# Fitting a nanobody to the helices of a bacterial HPt domain

How can a binder cover exposed hydrophobic side chains while also satisfying the charged and polar groups around them? This mostly helical site on a bacterial HPt domain-containing protein poses that problem, with phenylalanines and leucines lying beside lysines, an arginine and asparagines.

The target sequence: MSELLKQKLKENGADVEGTLHRFMNNDALFLKFILKFKDDQNYAILKKHLDEKNYEEAFKAAHTLKGVSANLGLNPIFDRASAVTELLRGKDASEVDAAKVEEEKNALEAAYKLFIQIIEENA

The starting nanobody: ELQLVESGGGLVQAGGSLTVSCAASGFPVSIRATGWSRQAPGKERELVAMILHGGTTAYADTVEGRFTISRDNAKNTLYLQMNSLKPEDTAMYYCVAAKPIPGGSSNDVRIYWGQGTQVTVSG

Predicted structure:
């Protein structure tokens, strides 16, 4: 992985050192997973289901995005996906705080787009 | 308590195939970054395959196209299917998993290793 990409990720809140430790300091394998993140569909699926108020499917997508971002050390995405996951966990539509969901959806979008841009510009 | 137990190793002819298994207890394999590492005599450990929470896989260049990592969530078991085996694939094969450290941050993880299973490729 280029030192510039690692620096840009770290500057924007990613835990690069801890993530490399989880990958046994294997930069090449970590880079392969970072590049595959551009093709991860869970953000797009989550956004679609949140916009449609389909909270059961939104929960599944948020939970998966949370796990993928955790494994890659993308903490700003992890934090926002985790917040969305907890707003939806175990709730039917009448129990969901729609205002808070919209707030966290927008924050997640900002974090997600930032990291995709970093990966695309420094790959 | 987390335990990883590998099995399925053995002696195989060059060009042959073998599947090794890793039975996990103390955590579900479906929500952790898990993988396979190997160590040949006199060599450093090499992480050869990983599978992430969302099911995304990646492989070391030395095994790409020949090895397939998979998991069975119902059996809590991780697999490595090894095809087109070469003498240089001879190694002790270890299941690895990253588990959050109790009381630490969500990104603080401890790496767990199984005891290993020997794969010997004769040519």
């Amino acid at each position: 992985m280029s030192e510039l990409l690692k620096q840009k990720l770290k500057e924007n809140g990613a835990d690069v050192e801890g993530t490399l430790h989880r990958f046994m300091n294997n930069d090449a394998l970590f880079l392969k997973f970072i590049l595959k993140f551009k093709d991860d569909q869970n953000y797009a699926i989550l956004k679609k289901h949140l916009d449609e108020k389909n909270y059961e499917e939104a929960f599944k997508a948020a939970h998966t995005l949370k796990g993928v971002s955790a494994n890659l050390g993308l903490n700003p995405i992890f934090d926002r996906a985790s917040a969305v996951t907890e707003l939806l966990r175990g709730k039917d539509a009448s129990e969901v705080d729609a205002a808070k969901v919209e707030e966290e959806k927008n924050a997640l979008e900002a974090a997600y787009k930032l990291f995709i841009q970093i990966i695309e510009e420094n790959a | 308590e987390l335990q990883l137990v590998e099995s399925g190793g053995g002696l195989v002819q060059a060009g042959g195939s073998l599947t090794v298994s890793c039975a996990a207890s103390g955590f579900p394999v479906s929500i952790r970054a898990t993988g396979w590492s190997r160590q040949a005599p006199g060599k450093e450990r090499e992480l050869v395959a990983m599978i992430l929470h969302g099911g995304t896989t990646a492989y070391a260049d030395t095994v790409e196209g020949r090895f397939t990592i998979s998991r069975d969530n119902a059996k809590n078991t991780l697999y490595l299917q090894m095809n087109s085996l070469k003498p240089e694939d001879t190694a002790m094969y270890y299941c690895v998993a990253a588990k959050p450290i109790p009381g630490g941050s969500s990104n603080d993880v401890r790496i767990y290793w199984g005891q290993g299973t020997q794969v010997t490729v004769s040519g």

Numbering is sequential along each chain and follows no antibody scheme. All structures and binding changes here are computed predictions, with no laboratory measurement behind them.

At the start, the nanobody's CDR2 covers target Phe23 and Phe33, CDR3 lies against target Arg22, and framework residues Asp61 and Glu64 form salt bridges with target Lys32. Each variant is built on and compared with the current lead, the best nanobody so far.

## CDR2 and its CDR3 neighbours

What does phenylalanine in place of Tyr59 do in CDR2? It is predicted to be harmless, and the lead stays. Position 59 bonds to target Lys32 through its backbone both before and after, which may be why the hydroxyl is dispensable.

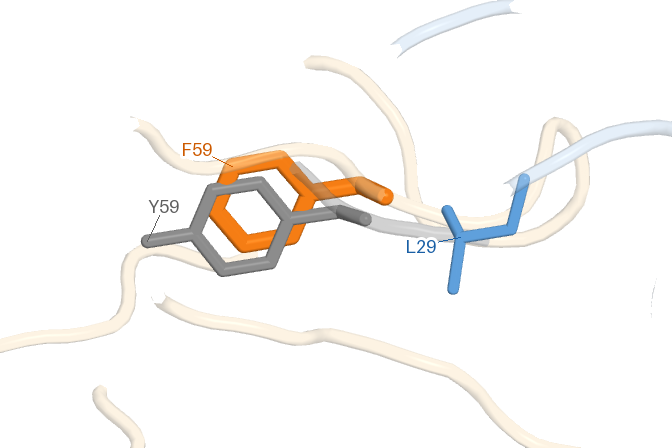
Phenylalanine in place of Tyr59 near target Leu29, with the old side chain gray, the new one orange and the target blue. Only one of the repeated predictions is pictured each time, with dashes for its possible hydrogen bonds; only those that persist from model to model count as bonds in the text.

What follows from tryptophan in place of Leu52, serine in place of His53 and isoleucine in place of Ser106? The variant is far inferior by the score and is dropped. In the lead, Leu52 meets target Phe23, Phe33 and Asn71, His53 meets target Thr64 and Gly67, and Ser106 meets target Phe78. The variant cannot be placed reliably on the target, so its contacts offer no explanation.

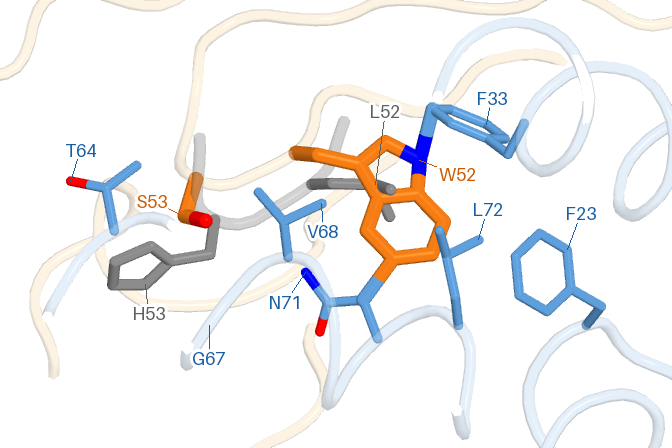
Tryptophan in place of Leu52 and serine in place of His53, with target Phe23, Phe33, Thr64, Gly67 and Asn71.

How about methionine in place of Ala58, tryptophan in place of Ser106 and aspartate in place of Ile111? Predicted binding falls sharply, and none is kept. Met58 reaches beyond target Phe33 to Leu29, Lys32 and Lys36, while Trp106 trades target Phe78 for Arg22 and Ala70. Asp111 loses the isoleucine's contact with target Arg22 despite its complementary charge. Binder Met50 and Leu52 also leave target Phe23, suggesting a disturbed hydrophobic centre.

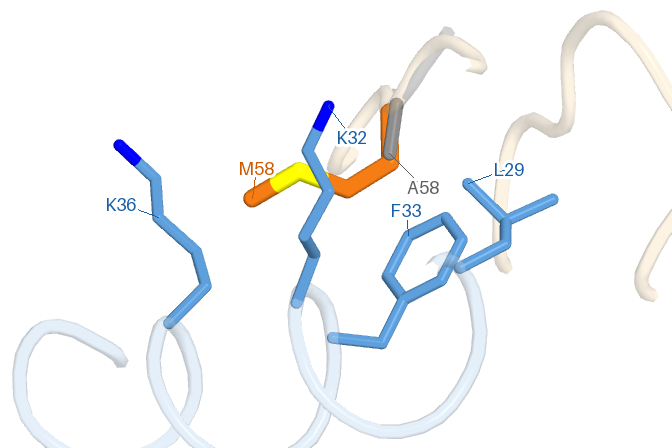
Methionine in place of Ala58, with target Leu29, Lys32, Phe33 and Lys36.

## CDR3 at the polar rim

Does glutamine in place of Asn107 matter? Predicted binding is about the same, so the lead stands. The longer amide keeps the hydrogen bonds to target Arg22 and Asn75, and its added packing against target Ala70 brings no evident benefit.

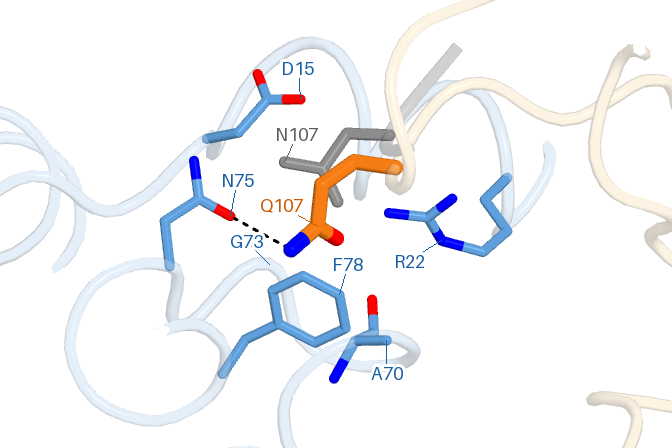
Glutamine in place of Asn107, with target Arg22, Ala70 and Asn75.

And valine in place of Ala98? This is neutral by the score and is not retained. Both side chains rest against target Arg22. A backbone bond to that arginine passes from binder Asn107 to Ser106, while contacts with target Thr64 and Phe78 lapse.

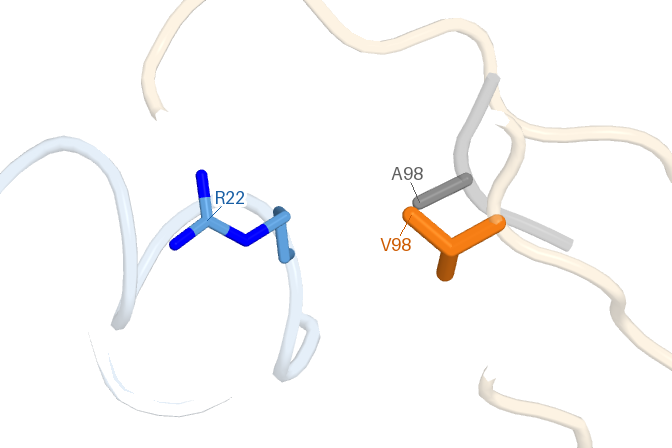
Valine in place of Ala98, beside target Arg22.

What happens with lysine in place of Asn107? The replacement is predicted to be harmless, leaving the lead unchanged. Lysine gives up the bonds to target Arg22 and Asn75 and only grazes Asp15 and Gly18. Those bonds may contribute little, or a new backbone bond from binder His53 to target Asn71 may compensate.

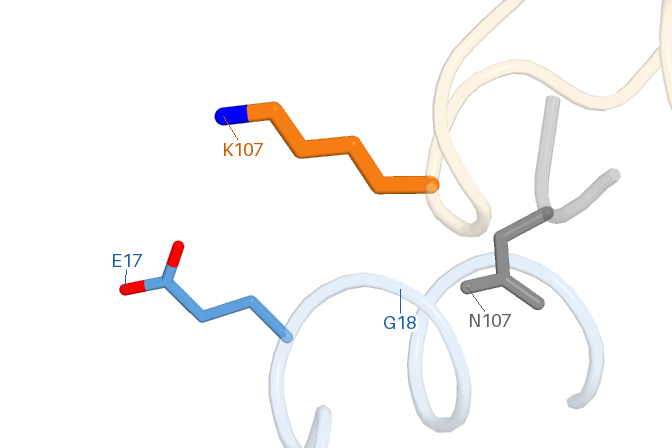
Lysine in place of Asn107 near target Glu17 and Gly18, with the old binder laid onto the new pose.

## CDR2 and CDR3 against the phenylalanines

How does the nanobody fare with serine in place of His53, valine in place of Ala58 and tyrosine in place of Val109? It is predicted to bind much worse and is set aside. Ser53 only brushes the helix that histidine rested on, Val58 adds contacts with target Leu29 and Lys32, and Tyr109 stays on target Arg22. Binder Leu52, Thr56 and Ser106 lose target Phe23, Phe33 and Phe78, respectively. That lost packing may explain the result, though no single replacement can be blamed.

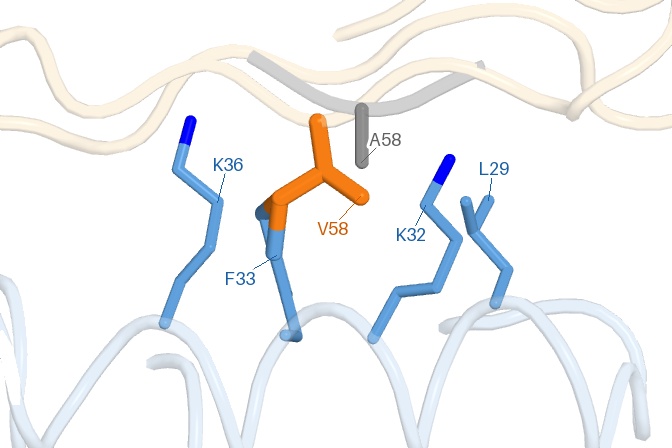
Valine in place of Ala58, with target Leu29, Lys32, Phe33 and Lys36.

What does histidine in place of Ser106 do? It is predicted to boost binding, and this variant becomes the current lead. Histidine keeps serine's contact with target Phe78, adds Ala70, and hydrogen-bonds to Asn75, with a backbone bond to Arg22. A ring that can both pack and bond seems to suit this mixed surface, even though binder Asn107 loses its own bonds to target Arg22 and Asn75.

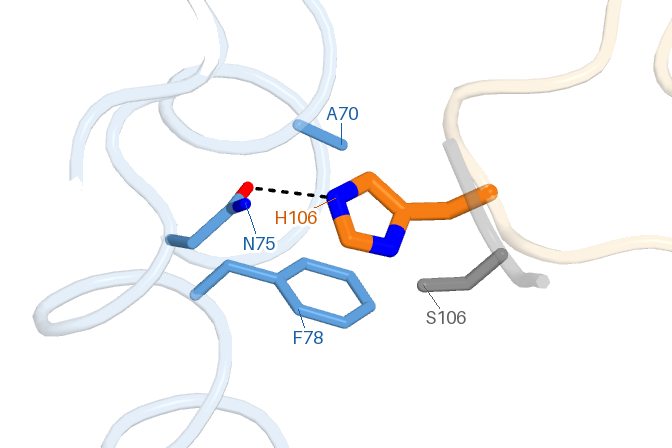
Histidine in place of Ser106, with target Ala70, Asn75 and Phe78.

What about methionine in place of Ala58 on its own? It is predicted to be very harmful, so alanine stays. Methionine adds target Lys32 and Lys36 to the Phe33 contact, while binder His106 loses its backbone bond to target Arg22. Every variant that enlarges position 58 fares badly, suggesting there is little room against this helix.

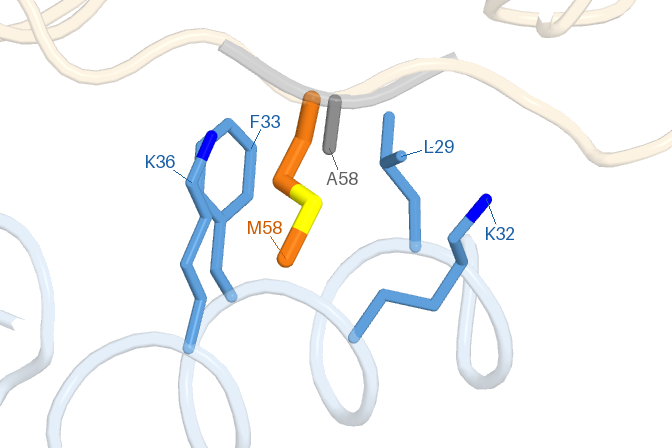
Methionine alone in place of Ala58, with target Leu29, Lys32, Phe33 and Lys36.

Does isoleucine in place of Leu52 make a difference? The variant is superior by the score and takes over as lead. Isoleucine keeps target Phe23, Phe33 and Asn71 and also reaches Leu72, while binder His53 gains a backbone bond to target Asn71. The two side chains are isomers, so the gain probably comes from shape, with branching nearer the backbone fitting this patch better.

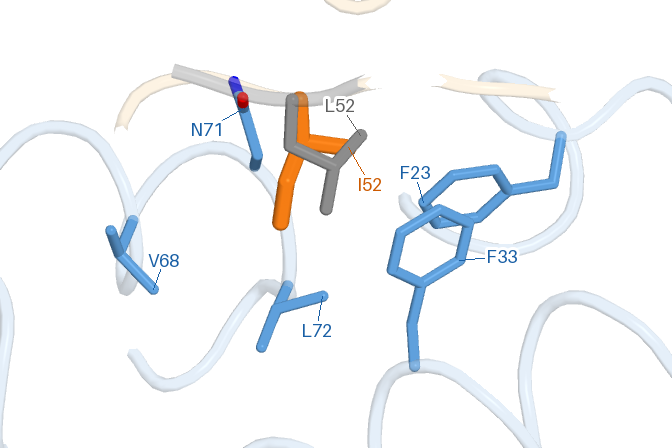
Isoleucine in place of Leu52, with target Phe23, Phe33, Asn71 and Leu72.

## The loops around target Asn71 and Arg22

What comes of proline in place of Ala33, alanine in place of His53 and valine in place of Lys99? Together they are predicted to be helpful, and all three enter the lead. In CDR1, Pro33 meets target Asn71, whereas alanine met Arg22. Ala53 keeps target Gly67 and the backbone bond to Asn71 but exchanges Thr64 for Val68. Position 99 in CDR3 has no lasting target contact in either form. Binder Ile31 gains a backbone bond to target Asn71, so the loops may sit better around that residue, but the credit cannot be divided.

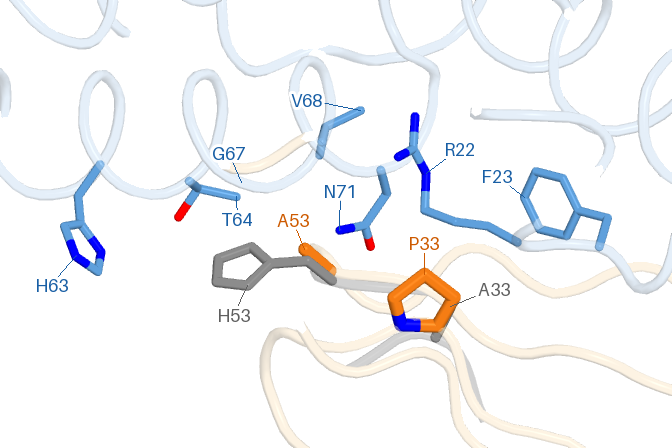
Alanine in place of His53 and proline in place of Ala33, with target Arg22, Thr64, Gly67, Val68 and Asn71.

What is the effect of threonine in place of Ile52? It is predicted to diminish binding greatly, and isoleucine remains. Threonine still touches target Phe23, Phe33 and Asn71 but misses Leu72, and binder Trp113 loses target Met24. Threonine branches as isoleucine does, so its shorter reach and a hydroxyl in hydrophobic surroundings are the likely costs.

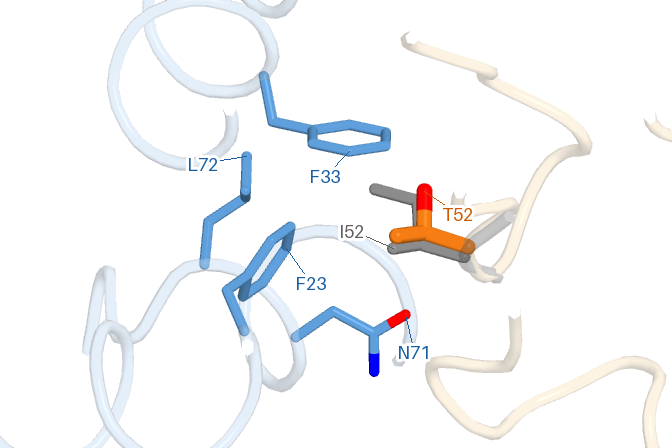
Threonine in place of Ile52, with target Phe23, Phe33, Asn71 and Leu72.

How do tryptophan in place of Met50, glutamate in place of Ala98 and tryptophan in place of Val109 perform? The variant is inferior by the score and goes no further. Trp50 adds target Leu29 to Phe23 and Phe33. Glu98 and Trp109 stay on target Arg22, but position 109 loses its backbone bond to target His21. Binder Ile52 leaves target Phe23, and binder Ile31 loses its bond to target Asn71, perhaps because the added bulk shifts the loops.

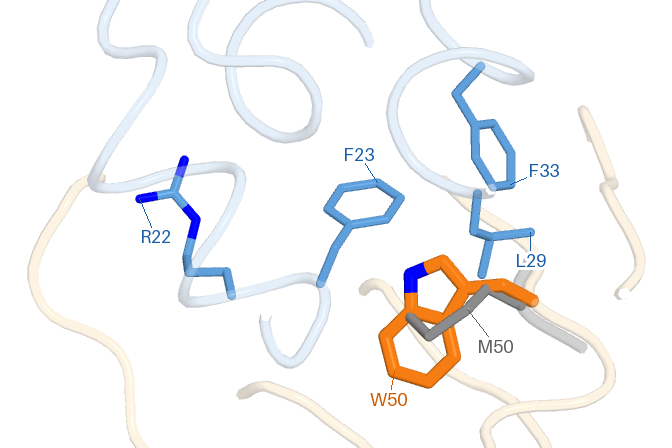
Tryptophan in place of Met50, with target Arg22, Phe23, Leu29 and Phe33.

What about glutamate in place of both Thr56 and Ala98, with arginine in place of Asn107? Predicted binding is far worse, so the lead holds. Glu56 and Glu98 keep their positions' packing and add salt bridges to target Lys36 and Arg22, respectively. Arg107 trades target Asp15 for a backbone bond to Arg22. Again, binder Ile52 and Ile31 lose target Phe23 and Asn71. The new ion pairs apparently cannot offset those losses and the cost of stripping water from charges.

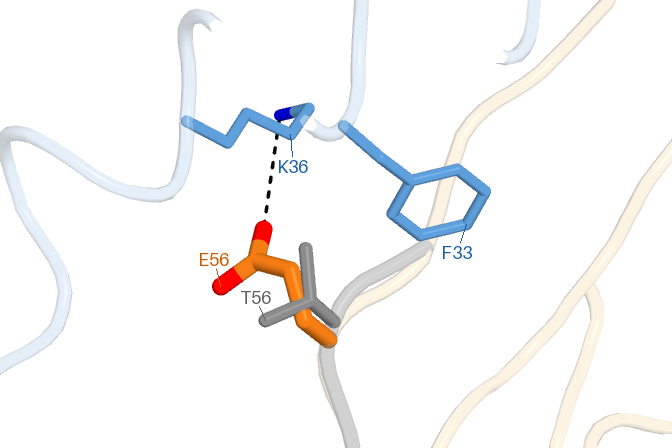
Glutamate in place of Thr56, with target Phe33 and Lys36.

## Positions flanking the CDR1 and CDR2 contacts

Does valine in place of Thr34 change anything? It is neutral by the score, and the lead keeps threonine. The two residues are similar in shape, and neither makes sustained contact with the target from this CDR1 position.

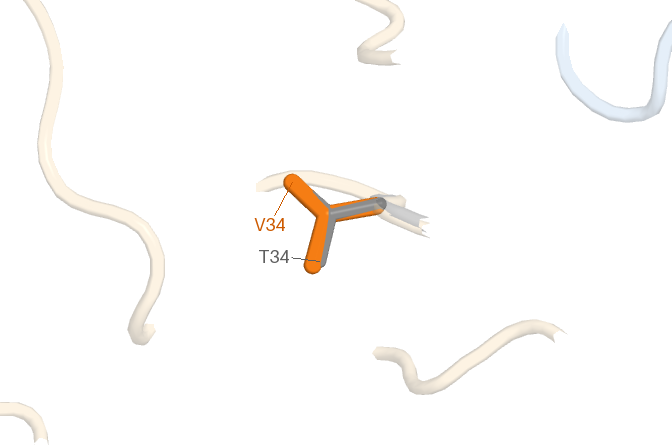
Valine in place of Thr34, with no target residue near enough to draw.

And phenylalanine in place of Ile51? The variant is predicted to bind worse and is not kept. Both residues merely skim target Phe33, so the contacts do not explain the loss. The larger ring might disturb the packing that supports CDR2.

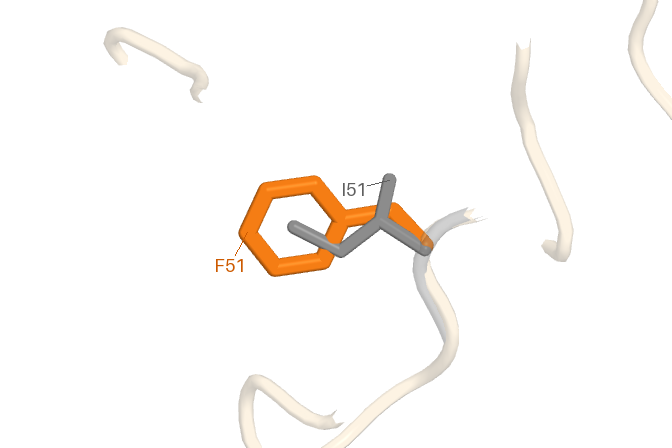
Phenylalanine in place of Ile51, with no target residue near enough to draw.

## The interface as a whole

The best design carries Pro33, Ile52, Ala53, Val99 and His106. It is predicted to bind far better than the start, and its interface is modelled with confidence.

Its sequence: ELQLVESGGGLVQAGGSLTVSCAASGFPVSIRPTGWSRQAPGKERELVAMIIAGGTTAYADTVEGRFTISRDNAKNTLYLQMNSLKPEDTAMYYCVAAVPIPGGSHNDVRIYWGQGTQVTVSG

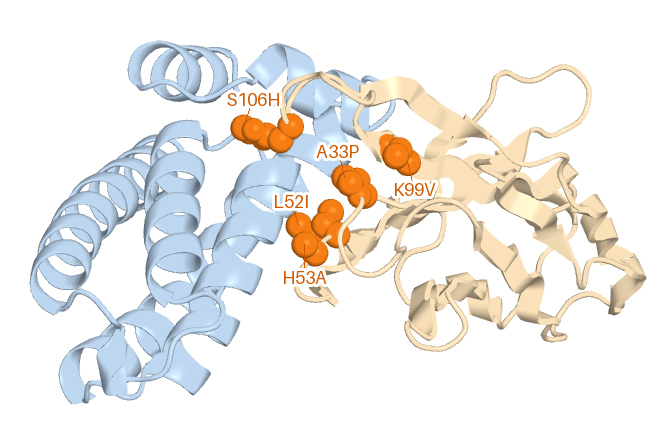
The final complex, with the target pale blue, the binder pale orange and side chains that differ from the start as orange spheres.

The predictions favor a hydrophobic centre, with binder Leu47, Met50 and Ile52 covering the patch around target Phe23 and Phe33. Isoleucine is the best residue tried at 52, small alanine suits 58, and histidine at 106 supplies both packing and a hydrogen bond. Pro33, Ala53 and Val99 are favored as a set, alongside backbone bonds to target Asn71. Binder Asp61 and Glu64 still pair with target Lys32, though no variant tests them, and position 107 accepts several polar side chains.

The predictions argue against bulk at 58, a small polar residue at 52 and phenylalanine at 51. They also disfavor combinations that gain packing or salt bridges elsewhere while drawing position 52 away from target Phe23.